Biochemist: The target is a Uma2 family endonuclease from a Chloroflexota bacterium, possibly just one domain of it. Where does the minibinder sit?

Structural biologist: Its two helices lie across a patch of loops, short helices and strands. All structures and binding changes here are a model's predictions, not observations.

Biochemist: The target sequence is: MTTQQKIPASPPATSPPEAPTVAAAGRERRKFTVAEYYRMADVGILGPDERVELIEGDIIVMAPIGPGHAGSVDIIGNLFVRKLGEGFIVRSQNPIHLDDGSEPQPDIVVAFHRDDYYTSAHPTPVDILLTVEVAQSSLEYDRDIKAHLYGRNAIPETWVRNLPEDCIERFTEPGPDGYLQHTIHRRGESITPGSLPDLVLAVEDLLPPPAAAEDE

The starting binder is: QDDDDDDDDDRDRRERRRREYEEKIMKRVERIVERLERFEKNDKGNSPRYQFALIRLVNMLRLLEAMERR

This is the structural model for those sequences.
Amino acid sequence: MTTQQKIPASPPATSPPEAPTVAAAGRERRKFTVAEYYRMADVGILGPDERVELIEGDIIVMAPIGPGHAGSVDIIGNLFVRKLGEGFIVRSQNPIHLDDGSEPQPDIVVAFHRDDYYTSAHPTPVDILLTVEVAQSSLEYDRDIKAHLYGRNAIPETWVRNLPEDCIERFTEPGPDGYLQHTIHRRGESITPGSLPDLVLAVEDLLPPPAAAEDE
Amino acid sequence: QDDDDDDDDDRDRRERRRREYEEKIMKRVERIVERLERFEKNDKGNSPRYQFALIRLVNMLRLLEAMERR
Repeated sequence: MTTQQKIPASPPATSPPEAPTVAAAGRERRKFTVAEYYRMADVGILGPDERVELIEGDIIVMAPIGPGHAGSVDIIGNLFVRKLGEGFIVRSQNPIHLDDGSEPQPDIVVAFHRDDYYTSAHPTPVDILLTVEVAQSSLEYDRDIKAHLYGRNAIPETWVRNLPEDCIERFTEPGPDGYLQHTIHRRGESITPGSLPDLVLAVEDLLPPPAAAEDE
Repeated sequence: QDDDDDDDDDRDRRERRRREYEEKIMKRVERIVERLERFEKNDKGNSPRYQFALIRLVNMLRLLEAMERR
């Protein structure tokens, strides 16, 4: 049984507008620093159960994690742990520190090894070889905001695991305007992180089995 | 026309982002060099940690070189 997509009557061809915000009404919002963000957590303004991240001074609420997203994070994370040696640390859904205004939580980070496992400070861009964002309902945020931000912060490579299109989007060549290279990788192809040239991965191994067999 | 003014504003914003990116990379280079100097003072120049710091430095310098080629 196919999922019936609602057919728009005469609505615009573009995505629906975002919900109104104070910024959309022409007023600037006060941006927060990472230091202020942690002070809010320390005093209980941001509770331990709140799923938020700091992006260019804005506190962003993260969407709930469904099984497709979580399983995809596990597949990719476990693959990297199995394939990489002692020179690297694979982190899942833990913060990285980009600058005084941004501390996102990428779904997966491959970083150089550090004996303290980053317990004294989160990884910064010089520590990071690859970030991976698993995207389903948040594709524009993960691809157009977070990956772009990673490129502007000189992280060498970002992958967006695009669940709707069942592919991996690879972003490389960072610069002041984001990444200059964007390629799409699908089942039957290989992908190799540029910083790990000996690690040739079959894209099929980074994806779950095709869903149709499992629904039976 | 208004298009000409918009082009100048866009060029200025790109130049500012380029400068900020370069400054960010240069500060990272400085911190890595300081780390390398500490390793050398402690006779750790053959350690894996020194090699990892050197790789980070090379990566940062390659980013600066890539911007010069544009």

What does R18L do in the binder?

Structural biologist: It ranks far worse, so the starting design remains the reference, our best so far. R18, in helix 1, only grazes the target's P176, and the variant has no reliable placement. So marginal a contact doesn't explain the loss.

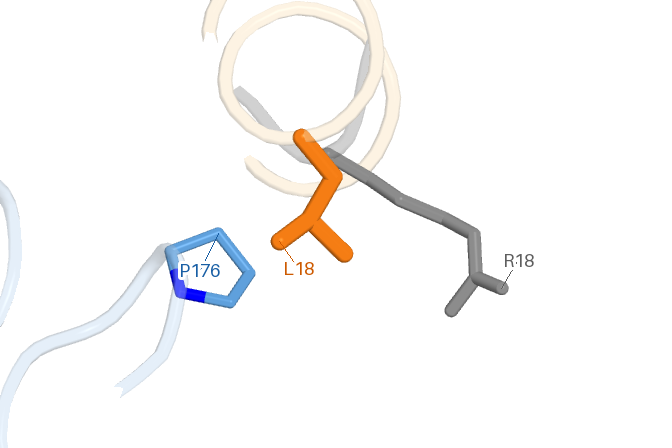
R18L overlaid on the earlier pose near P176, with the old side chain gray, the new one orange and target residues blue. Each close-up shows one of several predicted models, with close polar atoms joined by dashes; a bond that most other predictions lack is treated as absent in the text.

Biochemist: And L63G+M67K, in helix 2?

Structural biologist: Predicted binding is reduced, and we keep neither substitution. L63 and M67 rest on the target's P174 and P176, whereas the variant's pose is uncertain. Removing one nonpolar side chain and charging the other plausibly weakens the hold on these prolines.

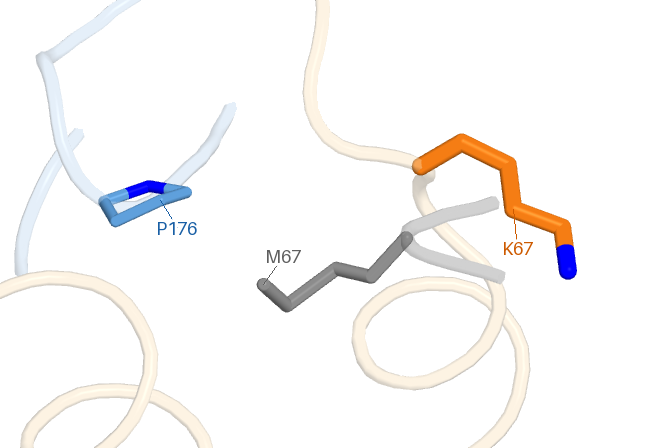
M67K overlaid on the earlier pose beside the target's P176.

Biochemist: What about R28Y, in helix 1?

Structural biologist: It ranks better and becomes the reference. Arginine touches the target's P125 and V126 and hydrogen-bonds to the N153 backbone. Tyrosine gives up that bond but adds A154, suggesting that this nonpolar patch prefers an uncharged side chain. The binder's R35 also replaces R56 in a salt bridge with the target's D127.

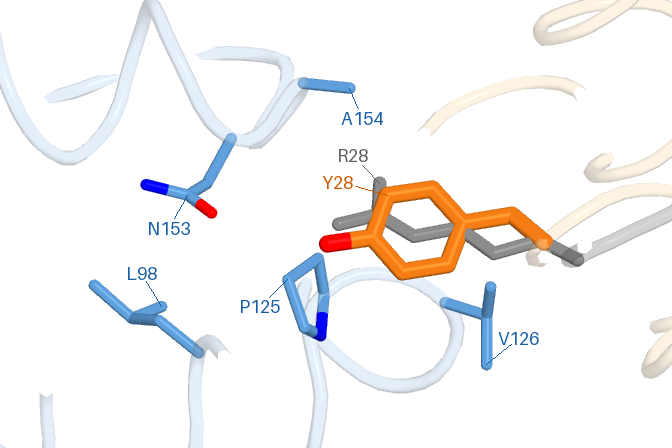
R28Y with the target's P125, V126, N153 and A154.

Biochemist: How does Y21F+N59Q fare?

Structural biologist: It is predicted to bind more tightly, so both carry forward. In helix 1, F21 loses tyrosine's hydrogen bond to the target's P174 backbone, keeps R152, G175 and P176, and adds A154. In helix 2, the longer Q59 hydrogen-bonds to the target's S195, where asparagine has no steady partner. Either substitution could be responsible.

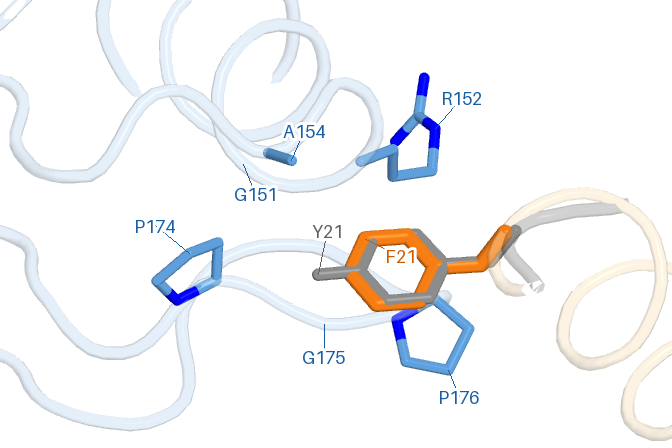
Y21F among the target's R152, A154, P174, G175 and P176.

Biochemist: Next, K24H+L63E?

Structural biologist: This variant ranks far worse and is dropped. K24, in helix 1, forms a salt bridge with the target's D99 and a hydrogen bond with N153; the shorter histidine merely brushes R152 and N153. E63 still meets P174, but brings a charge to a nonpolar ring. Both may cost something.

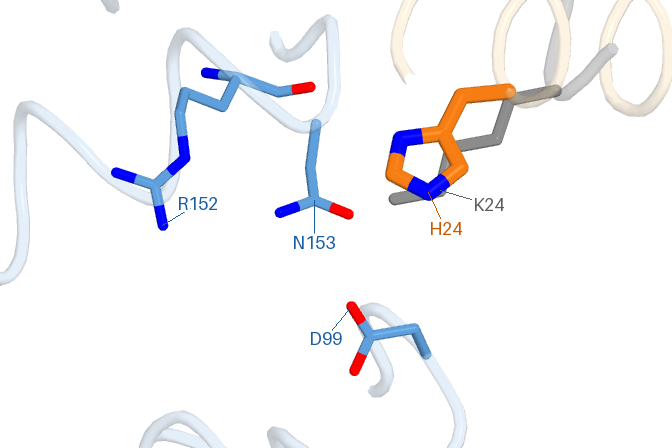
K24H near the target's D99, R152 and N153.

Biochemist: What happens with R17K+M67L?

Structural biologist: Predicted binding is unchanged, and the reference stands. Lysine preserves the salt bridge from helix 1 to the target's D177, while leucine covers P176 as methionine does.

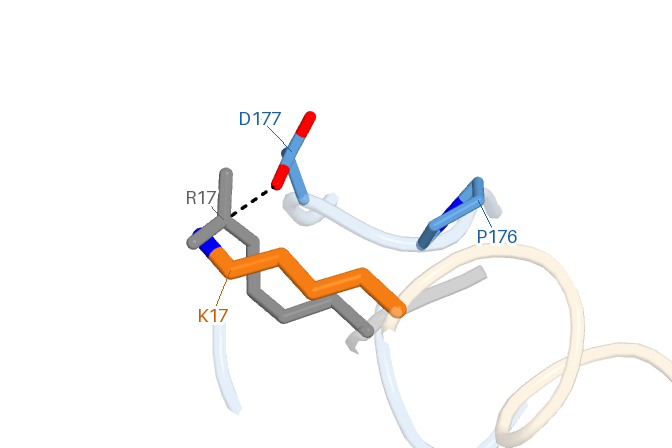
R17K beside the target's P176 and D177.

Biochemist: And R17N+L63M?

Structural biologist: It ranks about the same, so neither is kept. N17 trades the salt bridge for a hydrogen bond to the target's D177 and touches P176. M63 retains P174 and adds A154. A charge at binder position 17 appears dispensable, at least in this pairing.

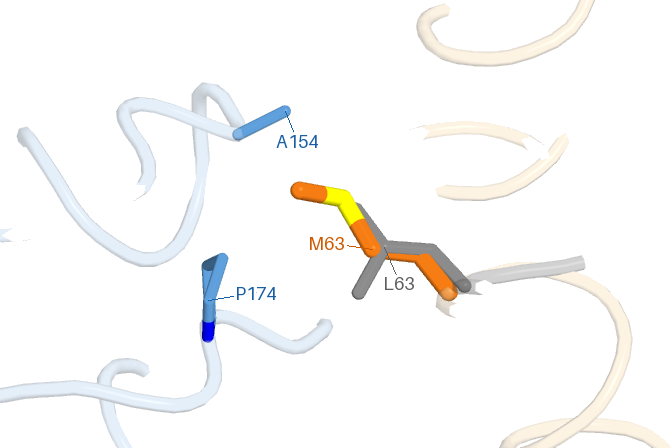
L63M with the target's A154 and P174.

Biochemist: What of Y28I+R56K?

Structural biologist: It is predicted to bind more weakly, and we discard it. I28 keeps only the target's V126, losing P125, A154 and a hydrogen bond to the L98 backbone. In helix 2, K56 loses P156 and swaps a backbone hydrogen bond from A154 to I128. Isoleucine may lack the reach, but lysine could share the blame.

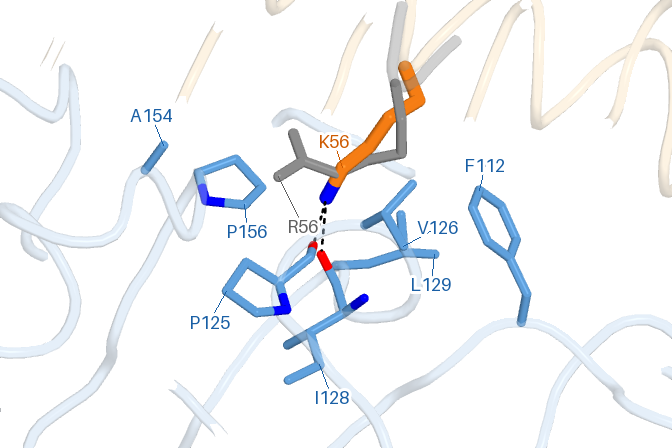
R56K among the target's F112, P125, V126, I128, A154 and P156.

Biochemist: Does R70M matter?

Structural biologist: The ranking is essentially level, and the reference stays. At the binder's C-terminal tip, neither side chain steadily contacts the target.

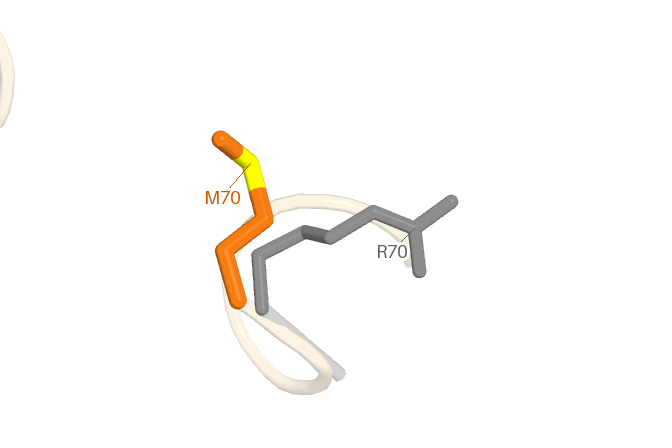
R70M, with no target residue close enough to draw.

Biochemist: How about R18K+I32L, both in helix 1?

Structural biologist: Predicted binding is about the same, so we keep neither. L32 meets the target's V126 as isoleucine does, and K18 still only skims P176. Since lysine is tolerated where leucine is not, binder position 18 may need a charged or polar side chain.

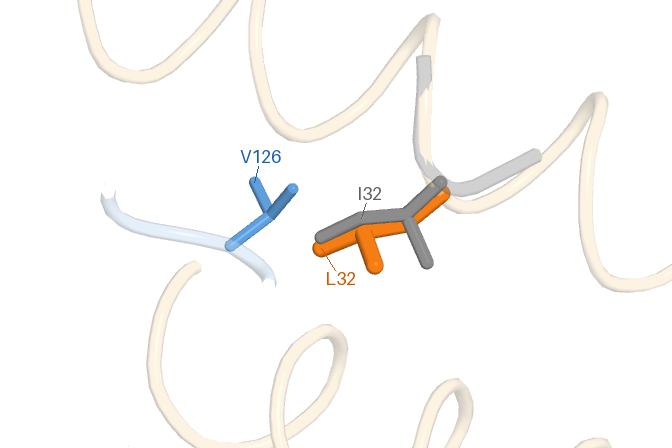
I32L beside the target's V126.

Biochemist: And M67V alone?

Structural biologist: It ranks alongside the reference without replacing it. Valine still lies against the target's P176, so a small nonpolar side chain seems sufficient.

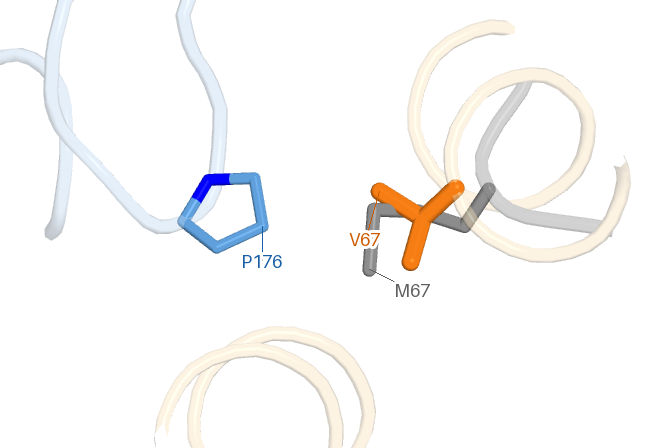
M67V beside the target's P176.

Biochemist: What does K24R+M67W give?

Structural biologist: No appreciable change in predicted binding, and no new reference. R24 retains the target's D99 and N153 and adds a hydrogen bond to the R152 backbone. W67 spreads over G175, P176 and L180 and hydrogen-bonds to the P174 backbone, while the binder's F21 loses A154. Extra contacts need not improve a design.

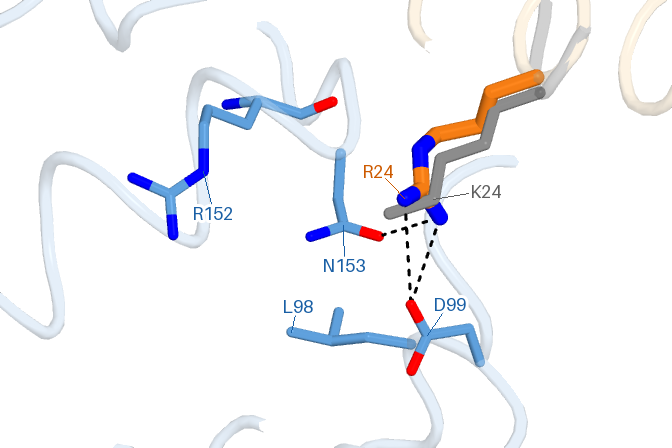
K24R with the target's L98, D99, R152 and N153.

Biochemist: And F52L+M67L?

Structural biologist: It ranks much the same and isn't kept. In helix 2, L52 loses the target's G87 but holds F88 and F112, so an aromatic ring seems unnecessary there. L67 again covers P176.

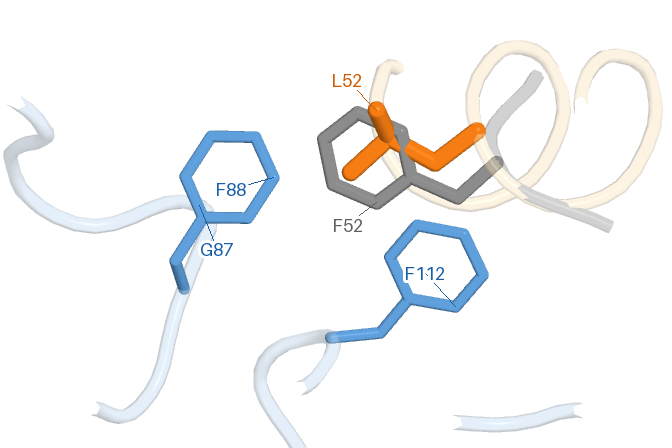
F52L near the target's G87, F88 and F112.

Biochemist: What about Y28M+F52V?

Structural biologist: Predicted binding is improved, making this the reference. M28 keeps the target's P125, V126 and A154 without the L98 hydrogen bond. V52 leaves G87, retains F88 and F112, and gains L129, S195 and L196. The binder's I32 and R35 now reach F112, although K24 loses its salt bridge and R56 two backbone hydrogen bonds. The smaller valine may let the helices settle closer, but its effect can't be separated from methionine's.

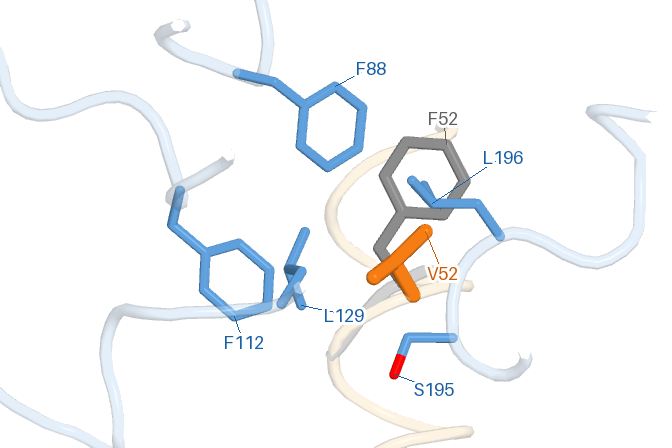
F52V, with the old binder overlaid on the new pose, among the target's F88, F112, L129, S195 and L196.

Biochemist: How does R35E+R49L compare?

Structural biologist: It ranks worse, so both arginines stay. R35, in helix 1, touches the target's F112, hydrogen-bonds to the V126 backbone and pairs with D127. Glutamate holds none of these, and D127 probably repels it. In helix 2, L49 keeps F88 and exchanges G87 for F112. I suspect the charge reversal, though it isn't isolated.

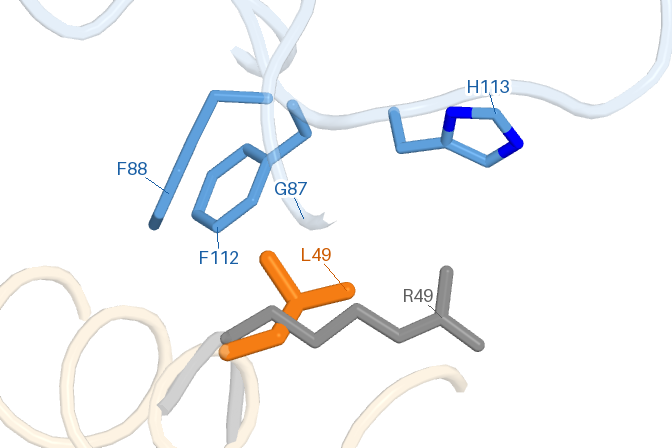
R49L near the target's G87, F88, F112 and H113.

Biochemist: And I55R, in helix 2?

Structural biologist: It is predicted to bind more weakly and is set aside. Isoleucine lies against the target's S195 and P197, whereas arginine keeps only P197. The binder's V52 also loses S195 and L196, suggesting that a long, charged side chain disturbs this snug packing.

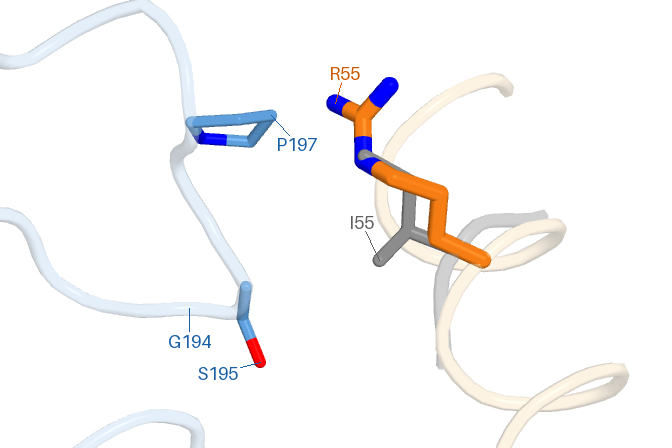
I55R near the target's G194, S195 and P197.

Biochemist: What does V33T+E68L do?

Structural biologist: Predicted binding is effectively unchanged, and the reference holds. Neither position, in helices 1 and 2 respectively, steadily touches the target before or after. The binder's R31 loses a hydrogen bond to the target's T124 at no evident cost.

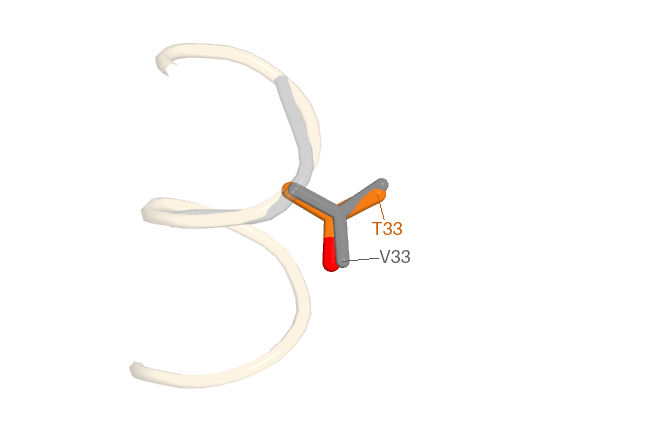
V33T, with no target residue close enough to draw.

Biochemist: Which design is best overall?

Structural biologist: The one carrying Y21F+R28M+F52V+N59Q, which ranks far better than the start and has a confidently predicted interface. Its sequence is: QDDDDDDDDDRDRRERRRREFEEKIMKMVERIVERLERFEKNDKGNSPRYQVALIRLVQMLRLLEAMERR

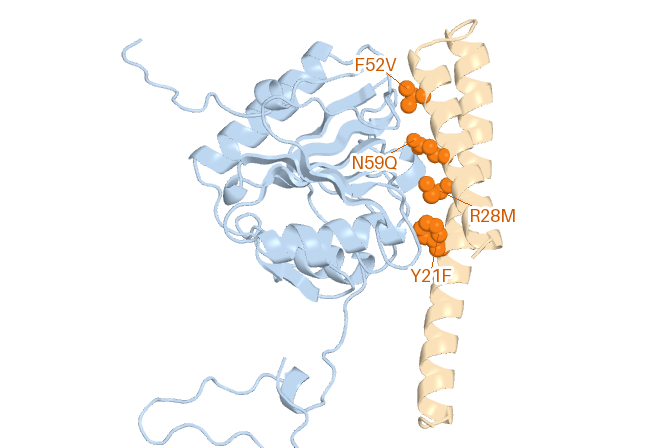
The final complex, with the target pale blue, the binder pale orange and side chains that differ from the start as orange spheres.

Biochemist: So what does this target want from a binder?

Structural biologist: The predictions favor nonpolar side chains on three patches. The binder's F21 and L63 cover the target's loop around P174. Methionine or tyrosine at binder position 28 spans P125, V126 and A154. The compact V52 and I55 fit the surface formed by F88, F112, L129 and S195 to P197.

Around these, they favor polar partners: the binder's R35 for D127, Q59 for S195, and lysine or arginine at 24 for N153, though their individual contributions remain uncertain. Binder position 67 accepts nonpolar residues of many sizes.

They argue against leucine at 18 and arginine at 55. With less certainty, because these come in pairs, they also disfavor histidine at 24, isoleucine at 28, glutamate at 35, and glycine or glutamate at 63.